# Side-chain replacements in a nanobody against an FCB group transcriptional regulator

The target was a predicted transcriptional regulator from the FCB group.

Target sequence: MKLSPTEEELMNHLWKLKKAFMKDLLEEYSDPKPAATTISTLLKRMQDKEFVAYTSKGKSREYYPLVSKENYFSKHMKGLIKNFFNDSPAQFASFFTKKAEFTEAELEELREIIDGKLNKKK

Starting nanobody (VHH), numbered sequentially along the chain: QLQLVESGGGLVQAGGSMRLSCAASGSIINYLMGWHRQAPGKQRELVAAIGDEGTFYDDSVKGRFTISRDNTKNTVYLQMNSLKVEDTAVYYCARVEFVDDSYDLYWGQGTQVTVSS

Co-folded model of the target and the binder:
Amino acid sequence: MKLSPTEEELMNHLWKLKKAFMKDLLEEYSDPKPAATTISTLLKRMQDKEFVAYTSKGKSREYYPLVSKENYFSKHMKGLIKNFFNDSPAQFASFFTKKAEFTEAELEELREIIDGKLNKKK
Amino acid sequence: QLQLVESGGGLVQAGGSMRLSCAASGSIINYLMGWHRQAPGKQRELVAAIGDEGTFYDDSVKGRFTISRDNTKNTVYLQMNSLKVEDTAVYYCARVEFVDDSYDLYWGQGTQVTVSS
């Protein structure tokens, strides 16, 4: 299951905070901030997709991720290798680029995917 | 909604040349673009790819096919030379958009290339 671009933005805020109330999530956005109802709708969709859960704390909900950022990234990159690169780590590696938006953690996950597939071919 | 439209396919004799075009309805800058092909009864396979840092060619087409792009026209090309009957397939254009922690993969409708002996 894949998050939409607006859901990914919210999910990245939650991954950063690790757990958060609505007001904490809203404070992560630049002005102009989205409406609270917009964020509530996104959180409901992400909960239905099993990416997010919450604990009730009085009248408030404290949200937390069910899927780590690293696992989400790894799963989708394995899909890319399968669907675009003929399930070939060699084809993927020959086209691998240094994207500015990849974090060190994401680059480490890519390295591990490539290493794992190469070792399995032995 | 991104649209990818392939053109330039058709019938050609073995040894001939053909150029395929893929017109995108949006920018191709900073995207991974590719040509795949699917012969009858076979799996779709990557033929060539182009991104900001380089190109890739499958061994079966290396030296005969050239991928290129025109960023001002949002168009990707596949120049196919020394065509063989084995190159007969539907050729698909693809675009990969990296989105934070995942990707979107878009396919064109395909253009038929038939190489006759």
């Amino acid at each position: 299951m894949k998050l939409s671009p607006t859901e990914e933005e919210l999910m990245n805020h939650l991954w950063k905070l690790k757990k958060a109330f609505m007001k904490d999530l809203l404070e992560e956005y630049s002005d102009p901030k989205p409406a609270a109802t917009t964020i509530s709708t996104l959180l409901k969709r992400m909960q239905d997709k099993e990416f997010v859960a919450y604990t009730s704390k009085g009248k408030s909900r404290e949200y937390y991720p069910l899927v780590s950022k690293e696992n989400y990234f790894s799963k989708h990159m394995k899909g890319l290798i399968k669907n675009f690169f003929n399930d070939s780590p060699a084809q993927f590696a020959s086209f691998f680029t240094k994207k500015a938006e990849f974090t060190e953690a994401e680059l480490e996950e890519l390295r591990e995917i490539i290493d794992g597939k190469l070792n399995k071919k032995k | 909604q991104l649209q990818l439209v392939e053109s330039g396919g058709g019938l050609v004799q073995a040894g001939g040349s053909m150029r395929l075009s893929c017109a995108a309805s949006g920018s191709i800058i900073n995207y991974l673009m590719g040509w795949h092909r699917q012969a009858p009864g076979k799996q779709r396979e990557l033929v060539a790819a182009i991104g900001d840092e380089g190109t890739f060619y499958d061994d079966s087409v290396k030296g005969r096919f050239t991928i290129s792009r025109d960023n001002t026209k949002n168009t990707v090309y596949l120049q196919m030379n020394s065509l063989k009957v084995e190159d007969t397939a539907v050729y698909y254009c693809a675009r990969v958009e990296f989105v934070d922690d995942s990707y979107d993969l878009y396919w064109g409708q395909g253009t038929q290339v038939t190489v006759s002996s």

All structures were generated computationally, and all effects on binding were predicted from them rather than measured.

## The middle of CDR3

The binder replacement D101→F was predicted to be highly beneficial for binding relative to the starting design. In CDR3, D101 had formed a salt bridge with target K69 and a hydrogen bond with N12, but it also lay near the target's acidic E8 and E106. The phenylalanine gave up those polar bonds and packed against target E8, N12, W15, K69 and Y72, while the binder backbone at positions 100 and 101 gained hydrogen bonds to E8. Relief of charge repulsion and burial of an aromatic ring probably outweighed the lost salt bridge. This mutant became the template, the best design so far and the basis for further replacements.

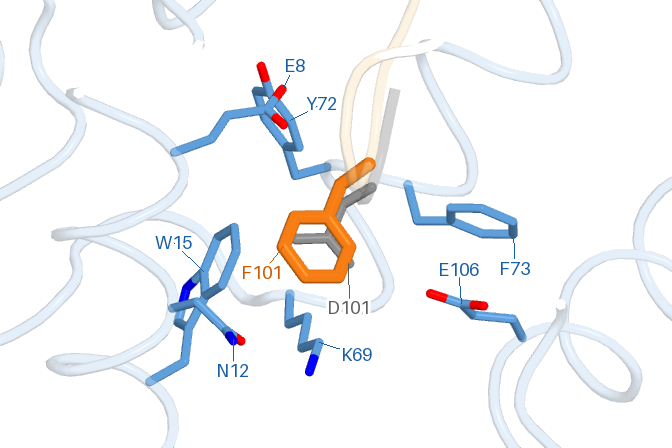
Binder D101→F near target E8, N12, W15, K69, Y72, F73 and E106, with the old side chain in gray, the new one in orange and target residues in blue. Each close-up shows one of several predicted models, with close polar atoms joined by dashes; a bond that most other predictions lack is treated as absent in the text.

Versus the template, D100→L bound better in the model. Both residues hydrogen-bonded to target E8 through their backbone, but the aspartate had held a negative charge beside that glutamate, whereas the leucine rested against it. Binder F101 also picked up a contact with target F73. The gain plausibly came from exchanging an electrostatic penalty for nonpolar packing, and L100 was carried forward.

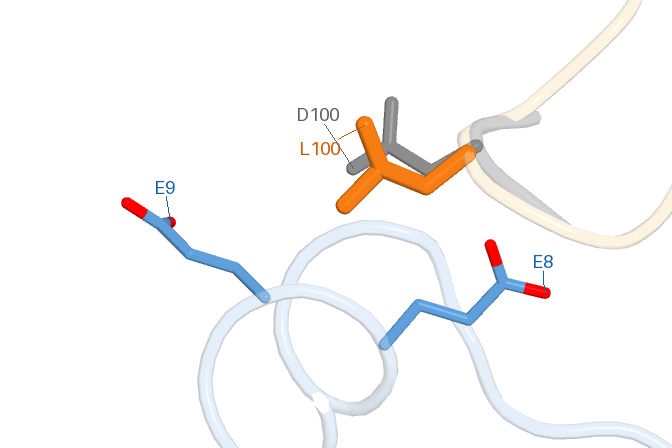
Binder D100→L beside target E8 and E9.

## CDR2 and the CDR3 residues facing target H76 and L80

The G54→R mutant was expected to bind about as tightly as the template. This CDR2 glycine had only grazed target F95 and K98. The arginine lay against F95 and hydrogen-bonded to the backbone of target F96. These added contacts brought no evident benefit, perhaps because ordering a long, flexible side chain has its own cost, and G54 was retained.

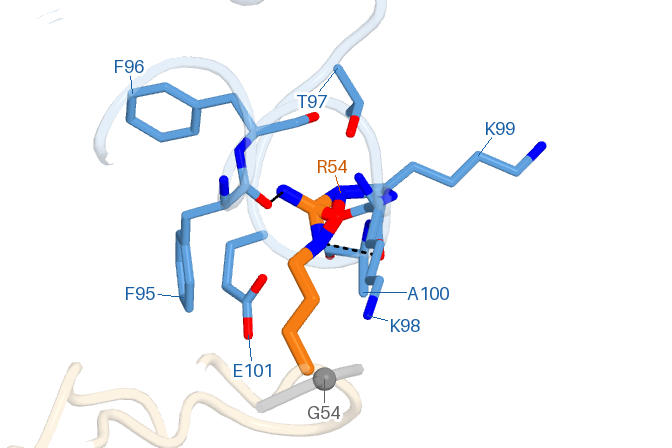
Binder G54→R alongside the target segment from F95 to E101.

For F56→G + Y103→V, the prediction was much weaker binding than for the template. In CDR2, removing the F56 ring eliminated its packing against target Q91 and most of that against F95. In CDR3, the valine still met target K2, H76 and L80, but lacked the tyrosine's hydrogen bonds to N83 and to the backbone of G79 and L80. Binder F101 also lost its packing against target E8. Either shortened side chain could have contributed, and neither replacement was kept.

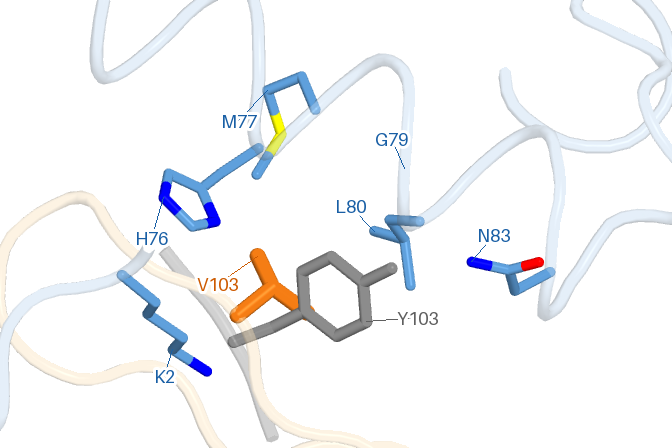
Binder Y103→V among target K2, H76, M77, G79, L80 and N83.

On its own, F56→Q was likely to be neutral for binding relative to the template. The glutamine preserved the contacts with target Q91 and F95 and added a hydrogen bond to S94. An aromatic ring therefore appeared unnecessary at this position, at least when another side chain covered the same surface. The template kept F56.

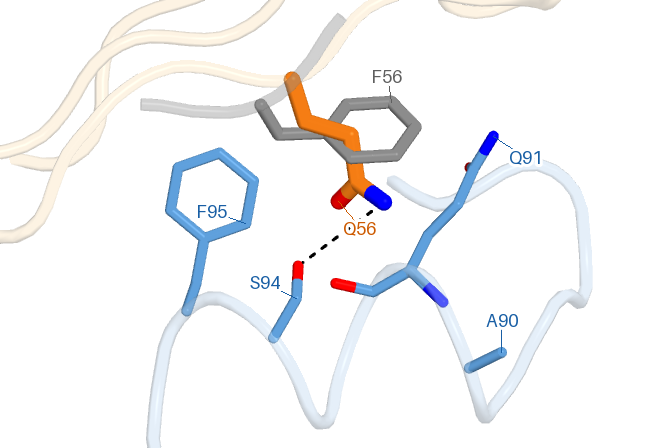
Binder F56→Q facing target A90, Q91, S94 and F95.

Compared with the template, S102→F + Y103→N was computed to bind far worse. Binder S102 had nestled among target K2, Y72 and H76 while hydrogen-bonding to E8, and binder Y103 had lain along the helix bearing H76, G79 and L80. The mutant could not be placed reliably on the target, so its own contacts were uncertain. Crowding at position 102 and lost reach at position 103 were both plausible causes, and the pair was discarded.

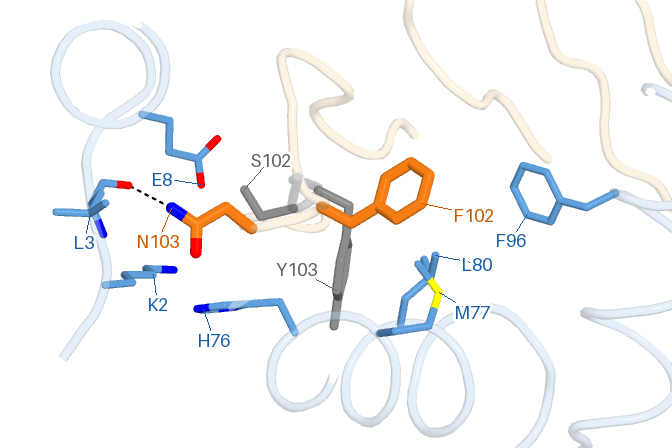
Binder S102→F + Y103→N with target K2, L3, E8, H76, M77, L80 and F96.

One would expect the F56→Y + F98→Y mutant to bind more weakly than the template. Binder Y56 kept the packing against target Q91 and F95 and added a hydrogen bond to Q91. In CDR3, Y98 contacted target F96 in place of L80 and K99, and binder F101 lost touch with target F73. The new hydroxyl at position 98 may have drawn the ring away from the nonpolar L80, although that replacement was not examined alone. Both phenylalanines stayed in the template.

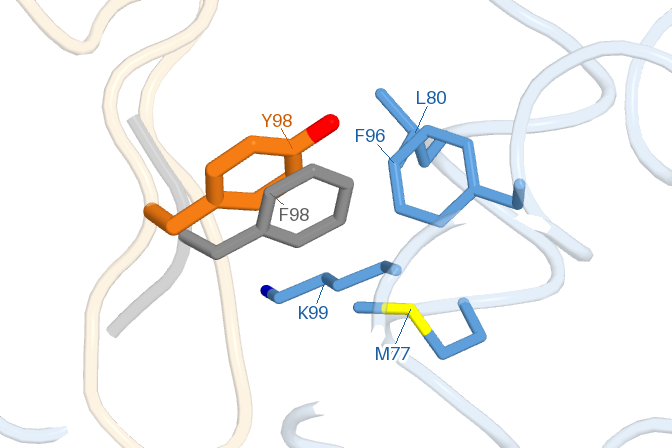
Binder F98→Y near target M77, L80, F96 and K99.

## CDR3 beside the target's N-terminal segment

Set against the template, L100→N + S102→H gave much weaker predicted binding. Binder N100 still packed against target E8, but hydrogen-bonded to it through the side chain instead of the backbone. Binder H102 kept a hydrogen bond to E8 and now packed against it, while losing the serine's contact with target Y72. Binder V99 also parted from E8. Hydrogen bonding to E8 was thus apparently insufficient, and the bulk of the histidine or the loss of the leucine may have disturbed the loop. The mutant was set aside.

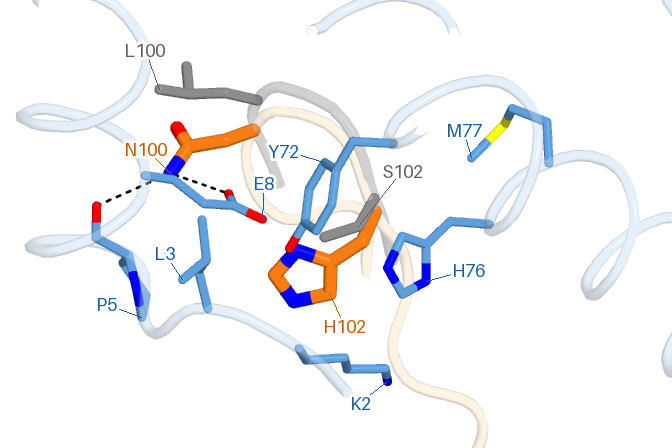
Binder L100→N + S102→H with target K2, P5, E8, Y72 and H76.

The replacement D104→N was predicted to be neutral for binding relative to the template. The salt bridge to target K2 became a hydrogen bond, and binder S102 gained a hydrogen bond to target Y72. A neutral polar group of similar size seemed to serve the lysine about as well as a carboxylate. With no clear advantage to the change, D104 remained.

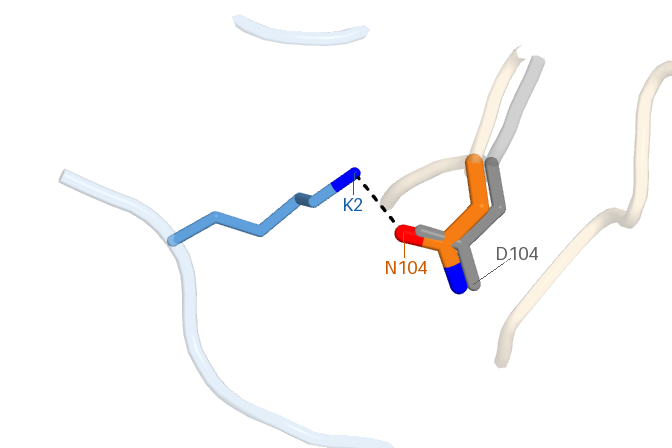
Binder D104→N next to target K2.

## The surface around target F84 and the neighbouring loops

Versus the template, G34→T bound far worse in the calculations. This CDR1 glycine had made only marginal contact with target F84, whose ring was surrounded by binder residues including L32, H36, L46 and V96. No dependable binding arrangement emerged for the mutant. A branched side chain may have occupied space needed by F84 or disturbed the nanobody's own packing, and the glycine was kept.

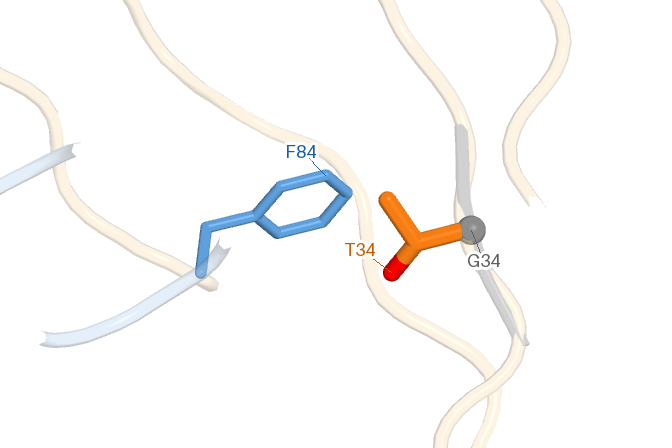
Binder G34→T near target F84, with the mutant superimposed on the template's pose.

The L32→W + S102→D mutant was expected to bind much more weakly than the template. In CDR1, L32 had contacted target F84, F85 and F95, while binder S102 had hydrogen-bonded to target E8. The modelled complex was too uncertain for new contacts to be assigned. Tryptophan might have overfilled the aromatic patch and aspartate might have been repelled by E8, but their effects could not be separated. Neither was adopted.

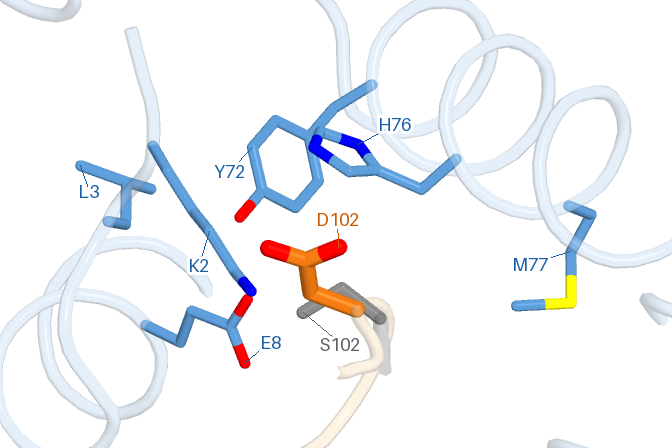
Binder S102→D among target K2, L3, E8, Y72, H76 and M77.

For M33→T + V99→Y, the comparison with the template predicted tighter binding. In CDR1, position 33 only skimmed target F84 with either side chain. In CDR3, the tyrosine kept the valine's contact with target P5 but not that with E8. Binder S102 gained a backbone hydrogen bond to E8, while binder Y103 lost its hydrogen bond to target N83. Aromatic rings often pack well against proline, and the loop may have settled more favorably, but the contacts did not establish which replacement was responsible. Both entered the template.

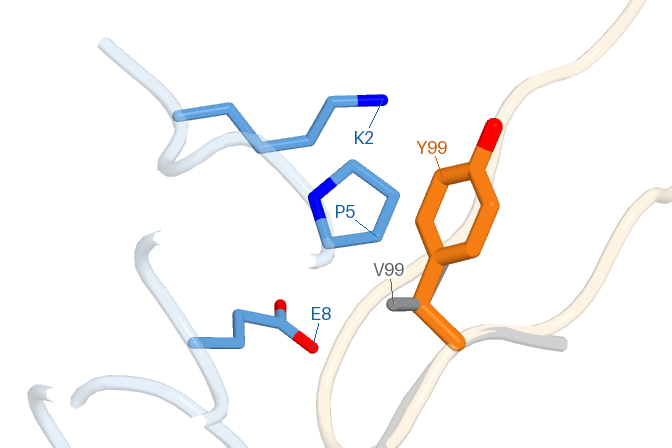
Binder V99→Y beside target K2, P5 and E8.

Relative to this new template, V96→A + D104→S was likely to be detrimental to binding. Near the base of CDR3, V96 had packed against target L80 and F84, whereas the alanine scarcely reached L80. The serine exchanged the salt bridge with target K2 for a hydrogen bond. Since asparagine had made the same exchange without apparent cost, lost hydrophobic packing at position 96 seemed the likelier cause, though it was not isolated. The template was unchanged.

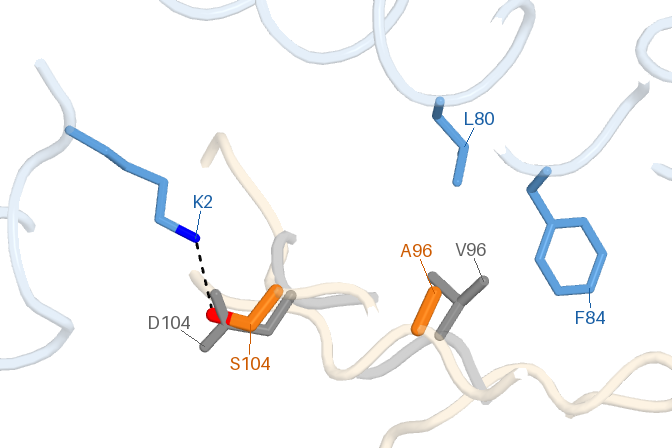
Binder V96→A + D104→S with target K2, L80 and F84.

In the model, T55→D and the template bound about equally well. The CDR2 threonine had no persistent contact with the target, and the aspartate merely brushed target F95 and K99, forming no salt bridge with the lysine. The position was probably too peripheral for this change to matter, and T55 was left in place.

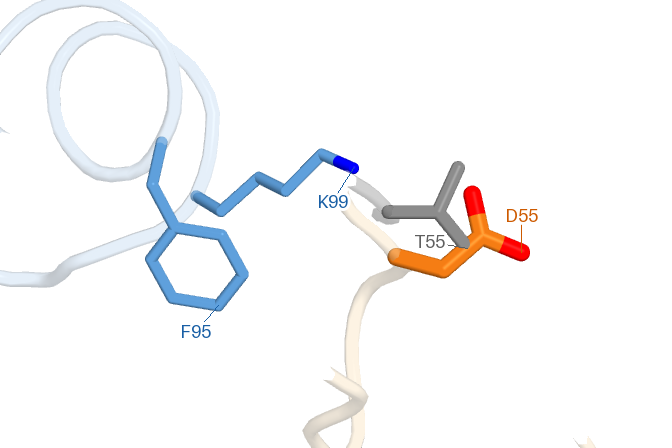
Binder T55→D near target F95 and K99.

## The site bounded by target K2, E8, Y72 and H76

One would expect the S102→E mutant to bind far more weakly than the template. The glutamate kept the contacts with target K2, Y72 and H76 and the backbone hydrogen bond to E8, and it added a hydrogen bond to Y72. However, it lost the serine's side-chain hydrogen bond to E8 and brought a like charge against that residue. Repulsion and extra bulk in a confined site probably dominated, and the replacement was rejected.

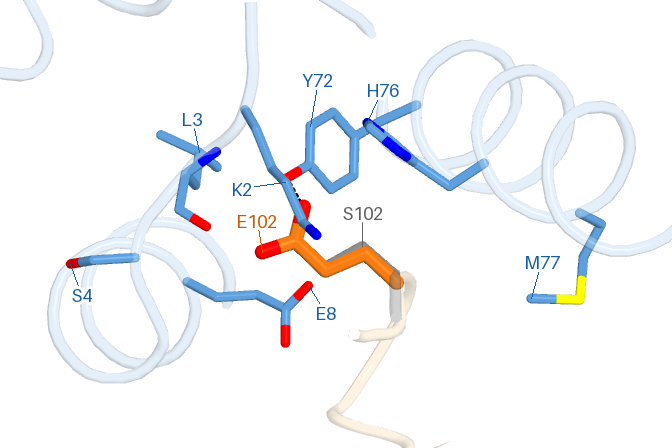
Binder S102→E surrounded by target K2, L3, S4, E8, Y72, H76 and M77.

With Y99→R + D104→Y, computed binding was much weaker than for the template. The arginine still lay against target P5, but without an aromatic face. The tyrosine at position 104 packed against target K2 with neither a salt bridge nor a hydrogen bond, and binder S102 lost its backbone hydrogen bond to target E8. Either replacement could have loosened the loop's hold on the target's N-terminal segment, and neither was carried forward.

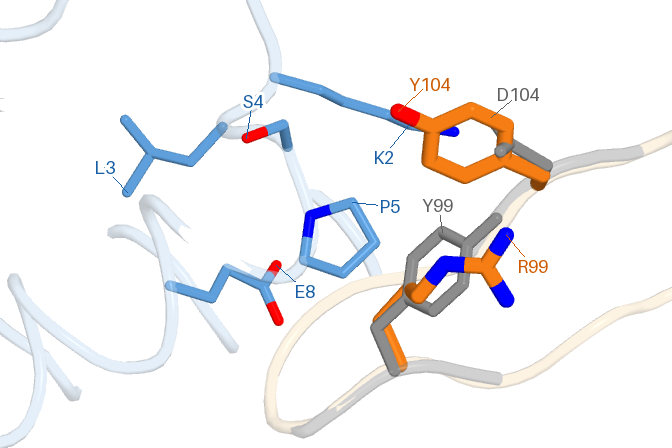
Binder Y99→R + D104→Y along target K2, L3, S4, P5 and E8.

The replacement S102→V was predicted to be strongly detrimental to binding relative to the template. The valine retained the packing against target K2, Y72 and H76 and the backbone hydrogen bond to E8, but had no hydroxyl to offer that glutamate. Binder Y99 and L100 gained contacts with target E8 and N12, respectively, while binder L105 lost its contact with target F84. Because valine carries no charge, the result suggested that the serine's hydroxyl, its small size or both mattered here. S102 was retained.

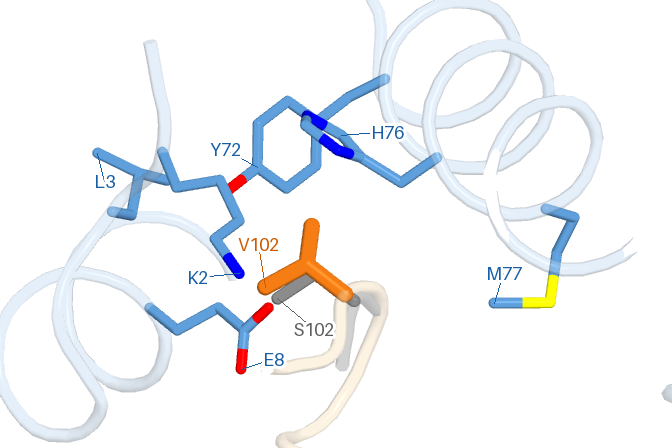
Binder S102→V amid target K2, L3, E8, Y72, H76 and M77.

## The interface as a whole

The best design of the series carried M33→T + V99→Y + D100→L + D101→F. It was predicted to bind far better than the starting nanobody, and its interface was modelled with confidence.

Final sequence: QLQLVESGGGLVQAGGSMRLSCAASGSIINYLTGWHRQAPGKQRELVAAIGDEGTFYDDSVKGRFTISRDNTKNTVYLQMNSLKVEDTAVYYCARVEFYLFSYDLYWGQGTQVTVSS

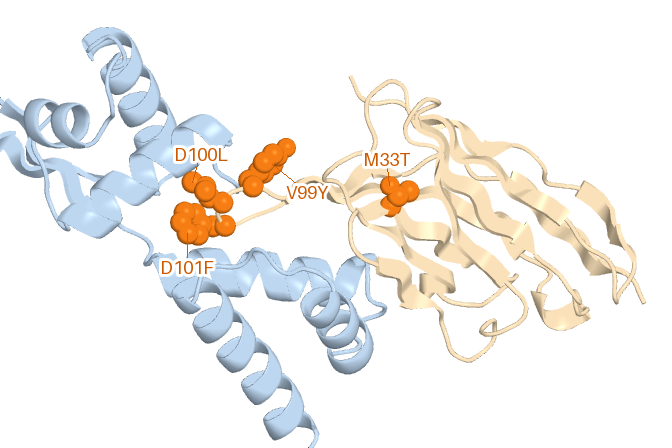
The whole final complex, with the target in pale blue, the binder in pale orange and the side chains that differ from the start as orange spheres.

The predictions favored a binder whose CDR3 presented uncharged side chains around target E8. Binder position 101 suited an aromatic ring lying against target W15, Y72 and F73, and position 100 suited leucine. At position 102 they favored a small, hydrogen-bonding serine, since every mutant that altered it fared far worse. Binder F98 and Y103 against target L80, and Y99 against target P5, also belonged to the preferred loop, although the evidence for each came from paired replacements. At position 104, aspartate or asparagine provided a suitable polar partner for target K2.

The other main contact area enclosed target F84 with binder L32, H36, L46, A49, A94, V96 and L105. Here the predictions favored glycine at position 34 and, less directly, the existing aliphatic side chains at 32 and 96. CDR2 was more permissive, accepting R54, D55 or Q56 without clear gain or loss. The features to avoid, on this computed evidence, were acidic side chains at binder positions 100 to 102, added bulk at 34 or 102, and probably shortened side chains at 96 and 103.